Target sequence, pyridoxamine 5'-phosphate oxidase (possibly one domain): MRGSDCLPYCERMAFDPSDVPAFVAFVRAEAQGVVATVSPSGAPEAALVGIAALDDGTLVFDTLVGSRKAENLRHDHRIAVVIGTDGAVSAQIDGFGTIVRGTLREEYGGAYNEQFPGSRALDPDFAVVVVRPAWVRVYDASATPARVTESRW

Starting minibinder sequence, 90 residues: DEFNPDEEYGQDTLVDFYHEFKVHAKLLINKAKANIEKLSEEKRKKLEELIEQYREIRKKVDNSGDFSLVDKEVLKSLAKIIRELEEILK

Structure prediction before any mutation:
């Protein structure tokens, strides 16, 4: 039965980018993505990170406070994210990344650690980054022809 | 660093506060919505007003395509929304 392999190898289902619960489920299932940030000289820089999602579609990741990602975000809040890098369905996100402090850091870093139980996002040498999506595009290569849908948030 | 409306800030710093205030307001809105059945009708009405005020600020600032419109008045308005959301949740 084709369903016997669903849990570890199920193809991620395409979803409507305006369907926030579906987006959240997709991100949580992928658990990681590529983030692109902008250097002080305007150069694009990309890195693979673990990504948590909250029920409202907010994304969270951690990074060392001295990392290039953190430095770039202190300079320029723009961020792009790609999730679903090894399947037929991928999500492309444009938005804004904020390094949060104080109570916000505790809330979002805690949520990240709940989704990644070995993580230490609240240790002093880590920054907690909150990504607010502004635009989401879903690319579905399993369709013939490939299907592209998008939504502004 | 906490926002102090009596201090002078460069534009980059104002924009940093703006993004953080947006995150904070959204978090509190989400908490209020998650507890909506516990809110009095007066608080539910106030929550709707605050959500609309938050959306109007975002529409003005974010949809212009640049953050040059962020100033102390925008930040004071968001700070007020945040304080009033905190009162709803008490």
């Amino acid at each position: 039965m084709r369903g016997s392999d669903c849990l570890p190898y199920c193809e991620r289902m395409a979803f409507d980018p305006s369907d926030v619960p579906a987006f959240v489920a997709f991100v949580r299932a992928e658990a990681q993505g590529v983030v692109a940030t902008v250097s002080p000289s305007g150069a694009p820089e990309a890195a693979l990170v673990g990504i948590a999602a909250l029920d409202d579609g907010t994304l969270v990741f951690d990074t060392l406070v001295g990392s290039r990602k953190a430095e770039n975000l202190r300079h320029d809040h723009r961020i792009a994210v790609v999730i679903g890098t090894d399947g037929a369905v991928s999500a492309q996100i444009d938005g804004f990344g904020t390094i949060v402090r104080g109570t916000l850091r505790e809330e979002y870093g805690g949520a990240y650690n709940e989704q990644f139980p070995g993580s230490r996002a609240l240790d002093p040498d880590f920054a907690v980054v909150v990504v607010r999506p502004a635009w989401v595009r879903v690319y579905d290569a399993s369709a013939t022809p490939a299907r592209v849908t998008e939504s502004r948030w | 660093d906490e926002f102090n409306p009596d201090e002078e800030y460069g534009q980059d710093t104002l924009v940093d506060f703006y993004h953080e205030f947006k995150v904070h307001a959204k978090l509190l809105i989400n908490k209020a919505k998650a507890n909506i059945e516990k809110l009095s009708e007066e608080k539910r009405k106030k929550l709707e007003e605050l959500i609309e005020q938050y959306r109007e600020i975002r529409k003005k600032v974010d949809n212009s395509g640049d953050f040059s419109l962020v100033d102390k008045e925008v930040l004071k308005s968001l700070a007020k929304i945040i304080r009033e959301l905190e009162e709803i949740l008490k």

The site centred on target strand residues Phe96, Thr98, Val130 and Arg132, with helical Leu104, Glu107 and Tyr108 and loop residues Asp56 and His77 around them. The starting binder met it mainly through its first helix. All structures and binding effects described here were computed, not measured. Each mutant was compared with the parent, the best design up to that point, and all mutations were in the binder.

## Mutant 1

With aspartate in place of His19 and valine in place of His24, the design ranked far lower. His19 had rested against the target's His77, Phe96 and Thr98, and His24 against Leu104, but the mutant could not be placed reliably. A short, charged side chain may cover an aromatic surface poorly, though either mutation could have been responsible.

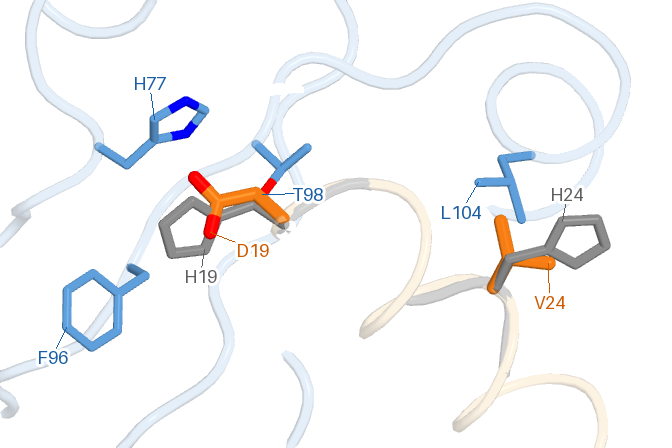
Aspartate in place of His19 and valine in place of His24, overlaid on the parent's pose near target His77, Phe96, Thr98 and Leu104 (old side chains gray, new orange, target residues blue). Each close-up shows one of several predicted models, with close polar atoms joined by dashes; the text follows the consensus of the predictions, so the two can differ.

## Mutant 2

Methionine in place of Asp16, with lysine in place of Glu20, made predicted binding much weaker. Asp16 had hydrogen-bonded to the target's His77, and Glu20 had lain against Leu104. No dependable pose emerged. Methionine is a poor hydrogen-bond partner, and removing two acids while adding a base may have been unfavorable near the target's arginines.

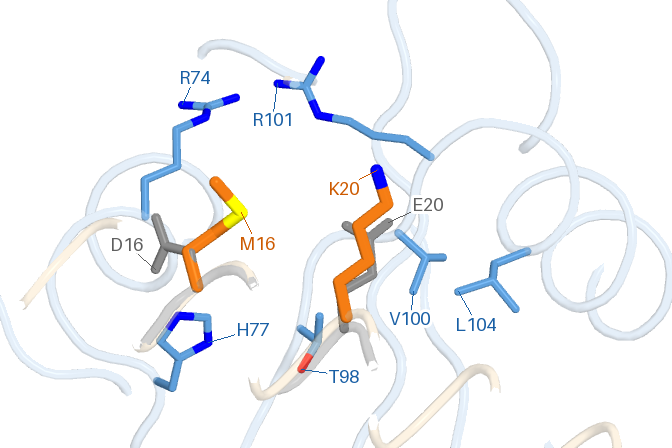
Methionine in place of Asp16 and lysine in place of Glu20, overlaid on the parent's pose near target Arg74, His77, Arg101 and Leu104.

## Mutant 3

Phenylalanine in place of Leu27, with lysine in place of Tyr54, ranked higher and became the parent. Leucine had contacted the target's Glu107 and Tyr108; the larger ring also reached Leu104, plausibly covering that helix better. Position 54, in the binder's second helix, had made no consistent contact and now put a positive charge near target Arg132, hardly an obvious benefit.

Elsewhere, binder Arg58 gained a hydrogen bond to the backbone of target Trp153, while Val23 lost touch with Leu104 and Lys31 lost its salt bridge to Glu107. This comparison could not divide the credit between the mutations.

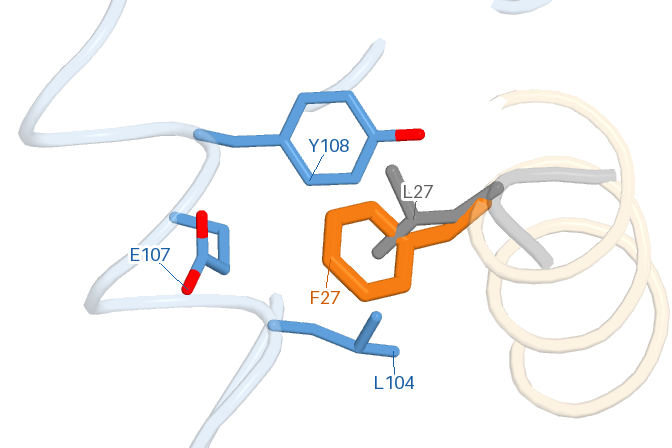
Phenylalanine in place of Leu27, with target Leu104, Glu107 and Tyr108.

## Mutant 4

Predicted binding was much weaker with histidine in place of Glu20 and threonine in place of Val23. In the parent, Glu20 formed a salt bridge with target Arg101, and Val23 sat against Tyr108 and Val130. The mutant's placement was uncertain. Losing the charge pair, bringing a hydroxyl into a hydrophobic contact, or both could account for this.

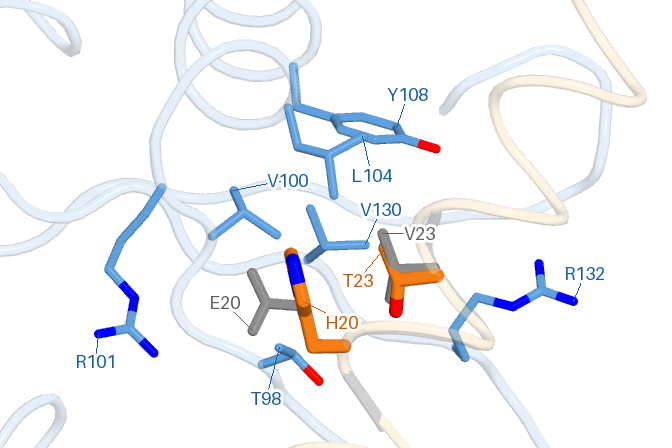
Histidine in place of Glu20 and threonine in place of Val23, overlaid on the parent's pose near target Arg101, Tyr108 and Val130.

## Mutant 5

Serine in place of Asn30 gave stronger predicted binding and was carried forward. Both side chains lay against the target's Asp56 and hydrogen-bonded to it. A small hydroxyl may fit this loop more easily than an amide, but the contacts did not explain the gain.

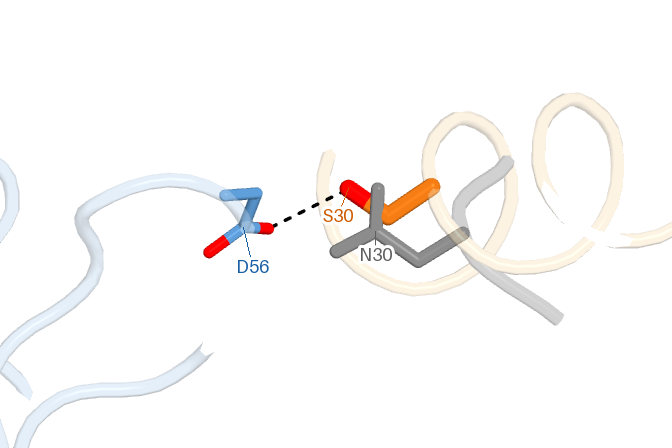
Serine in place of Asn30, with target Asp56.

## Mutant 6

Lysine in place of Asp12 ranked far lower. The mutant had no reliable pose, although this first-helix aspartate had made no lasting contact with the target. Longer-range repulsion from target Arg101, or an effect on the binder's own helix, might have been involved.

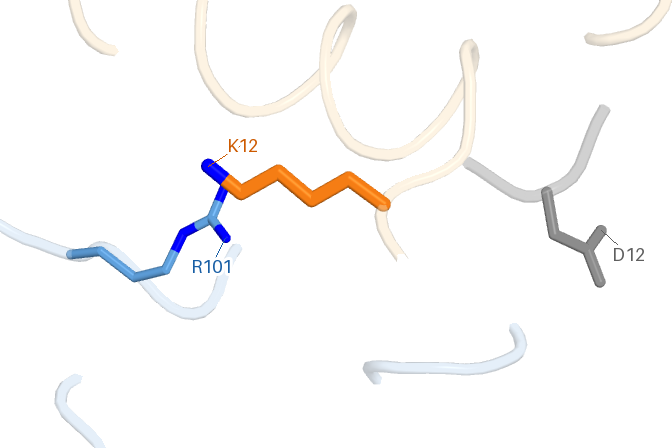
Lysine in place of Asp12, overlaid on the parent's pose near target Arg101.

## Mutant 7

The mutant with asparagine in place of His19 and methionine in place of Asp62 ranked much lower. His19 had contacted the target's His77 and Phe96, whereas Asp62, in the second helix, had only grazed Phe96. No convincing pose was found. As in mutant 1, the loss of the histidine ring was a possible cause, but again a second mutation accompanied it.

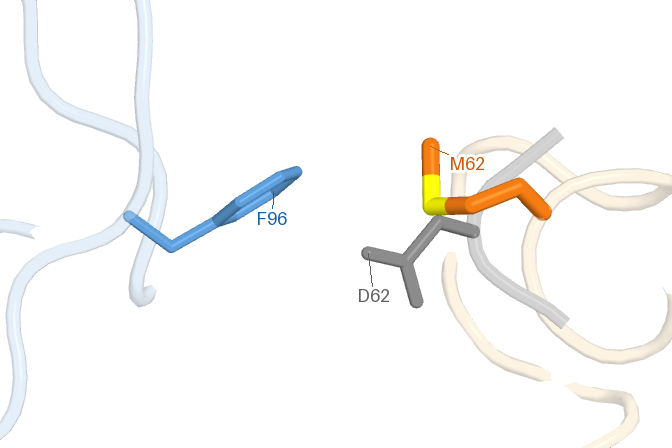
Methionine in place of Asp62, overlaid on the parent's pose near target Phe96.

## Mutant 8

Asparagine in place of Asp16, together with phenylalanine in place of Val23, left predicted binding far weaker. The binder adopted a different pose, in which Asn16 only brushed target His77 and the hydrogen bond was gone. Valine had nestled among Thr98, Tyr108 and Val130; phenylalanine instead met Asp56, Gly57, Thr58, Arg132, Pro133 and Trp153. The ring may have been too large for the original space, though the lost charge at position 16 could also have mattered.

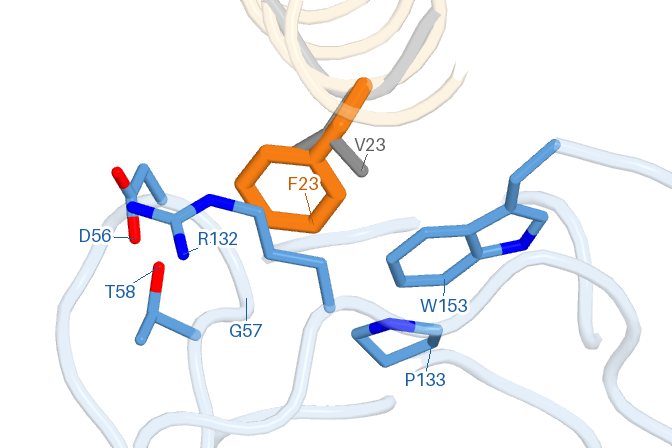
Phenylalanine in place of Val23, with the parent overlaid on the new pose near target Asp56, Thr58, Arg132 and Trp153.

## Mutant 9

With glutamine in place of Asp1 and methionine in place of Lys22, the design ranked higher, and both mutations were kept. At the binder's N terminus, a salt bridge to target Arg101 gave way to a marginal contact. Lys22 had scarcely reached Phe96, whereas methionine lay against Arg132. An uncharged, flexible chain probably suited that arginine better, although neither mutation was tested alone.

The surroundings of Arg132 changed as well: binder His19 hydrogen-bonded to it, Val23 contacted it, and the similarly charged Lys26 moved away. Binder Asp62 settled against Phe96.

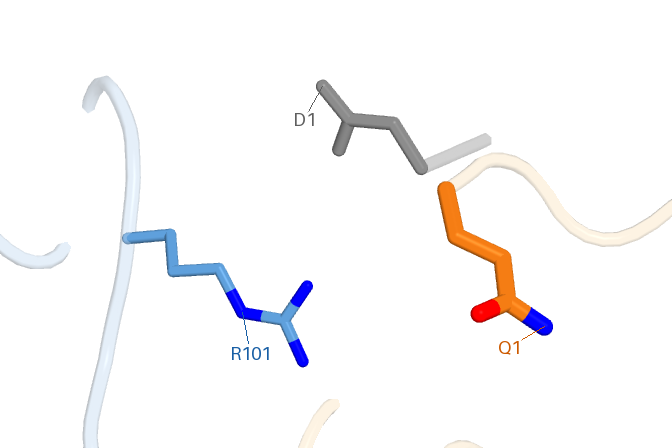
Glutamine in place of Asp1, with target Arg101.

## Mutant 10

Asparagine in place of Lys26 left the ranking essentially unchanged, and the parent was retained. Lysine had lain against target Asp56 and hydrogen-bonded to Thr58; the shorter asparagine only skimmed Asp56 and Arg132. Binder Ser30 also stopped packing against Asp56. These contacts apparently contributed little on balance.

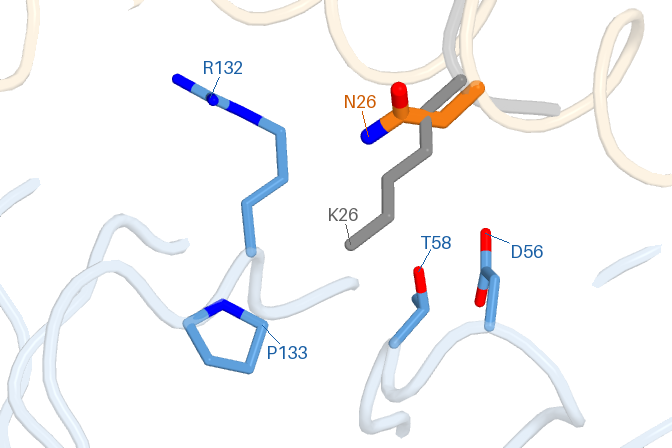
Asparagine in place of Lys26, with target Asp56, Thr58, Arg132 and Pro133.

## Mutant 11

Predicted binding became far weaker with tyrosine in place of Asp16 and glutamine in place of Tyr18. The pose changed, and position 16 traded its hydrogen bond to target His77 for contacts with Thr98 and Leu104 and a hydrogen bond to Arg132. Position 18 lost a faint contact with Arg132. Like mutants 2 and 8, this suggested that Asp16 helped position the helix, without isolating its effect.

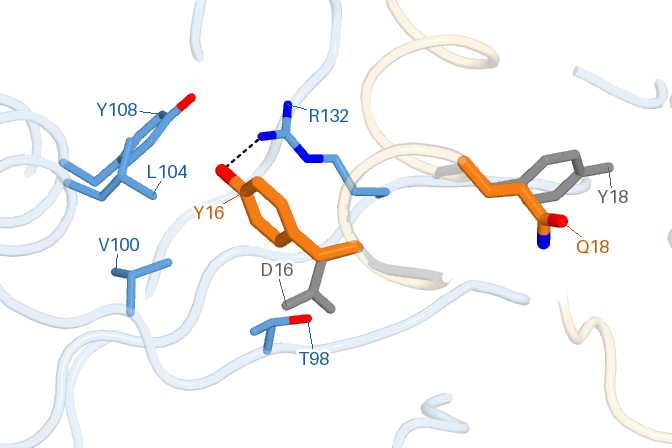
Tyrosine in place of Asp16 and glutamine in place of Tyr18, with the parent overlaid on the new pose near target Thr98, Leu104 and Arg132.

## Mutant 12

Glutamate in place of Lys26 ranked about level with the parent, which was kept. The hydrogen bond to target Thr58 and the packing of Ser30 were again lost. Glutamate lay against Arg132 but also close to the negative Asp56, so attraction and repulsion may have offset each other.

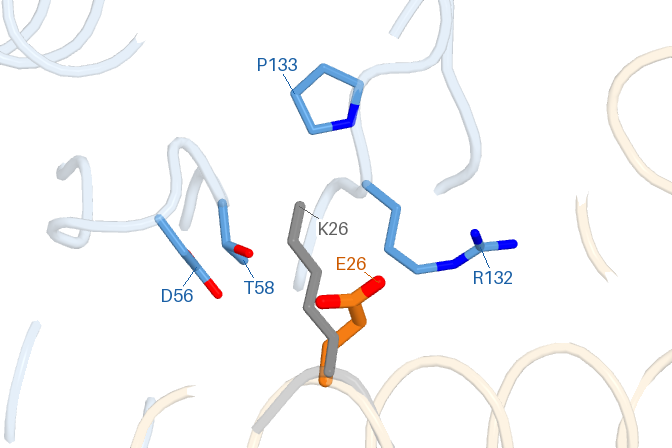
Glutamate in place of Lys26, with target Asp56, Thr58, Arg132 and Pro133.

## Mutant 13

Isoleucine in place of Phe27 ranked lower. Like the original leucine, it contacted the target's Glu107 and Tyr108 but missed Leu104, supporting the idea that the ring's reach mattered. Binder Asp62 also left Phe96, and Arg58 approached the positive Arg132. A restored Lys31–Glu107 salt bridge and a hydrogen bond from Lys26 to the Asp56 backbone evidently did not compensate.

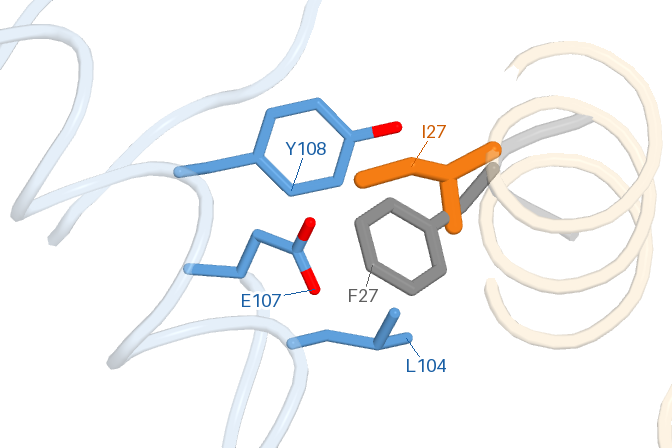
Isoleucine in place of Phe27, with target Leu104, Glu107 and Tyr108.

## Mutant 14

Leucine in place of Lys26, with glutamate in place of Asp62, made no appreciable difference to predicted binding, and neither was adopted. Leucine contacted target Arg132 instead of Asp56 and Thr58, and Ser30 again lost its packing. Glutamate preserved both roles of Asp62, a contact with Phe96 and a salt bridge to Arg132, which may explain why it was tolerated.

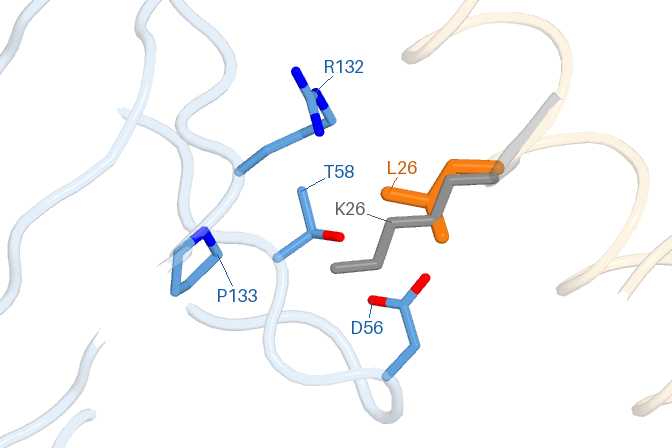
Leucine in place of Lys26, with target Asp56, Thr58, Arg132 and Pro133.

## Mutant 15

Aspartate in place of Glu20, with tyrosine in place of Phe67, gave weaker predicted binding. Position 20 exchanged light contacts with target Thr98 and Leu104 for equally light ones with Thr98 and Ile99. At position 67, in a binder loop, either ring rested on Phe96. These small differences did not explain the decline, though aspartate's poorer helix propensity or the added hydroxyl might have contributed.

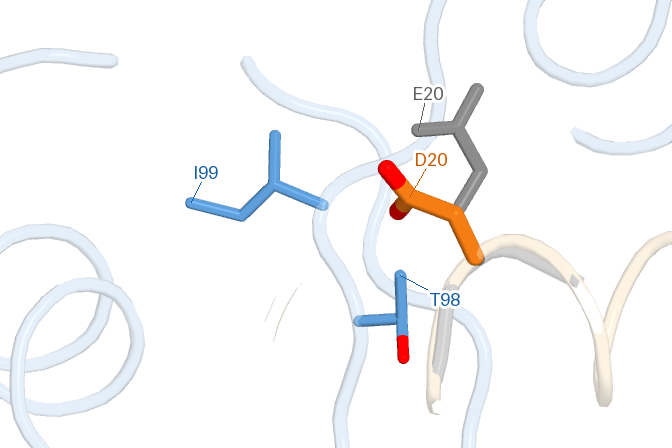
Aspartate in place of Glu20, with target Thr98 and Ile99.

## The resulting design

Mutant 9 was the best design overall, ranking far higher than the start, with a confidently modelled interface. It carried the new residues Gln1, Met22, Phe27, Ser30 and Lys54.

Final sequence: QEFNPDEEYGQDTLVDFYHEFMVHAKFLISKAKANIEKLSEEKRKKLEELIEQKREIRKKVDNSGDFSLVDKEVLKSLAKIIRELEEILK

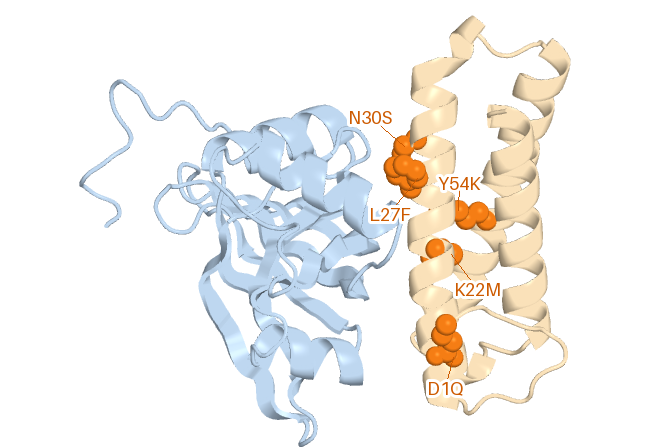
The final complex, with the target pale blue, the binder pale orange and side chains that differ from the start as orange spheres.

## What the predictions favored

The predictions favored a helix lying across the target's strands, with an aromatic ring at binder position 27 spanning Leu104, Glu107 and Tyr108, and a small hydroxyl at 30 beside Asp56. The best design also had a compact hydrophobic valine at 23 against Thr98, Tyr108 and Val130, Asp16 hydrogen-bonded to His77, and His19 contacting His77, Phe96 and Arg132. Support for these three came only from paired mutations.

Target Arg132 was accommodated by uncharged Met22 and an acid of either length at binder position 62. Binder Phe67 and His24 covered Phe96 and Leu104, respectively, and Arg58 bonded to the Trp153 backbone. Position 26 accepted basic, acidic, polar and hydrophobic side chains.

The predictions disfavored lysine at 12 and a smaller aliphatic side chain at 27. With less certainty about the individual causes, they also argued against replacing Asp16, His19 or Glu20, and against a polar or bulky residue at 23.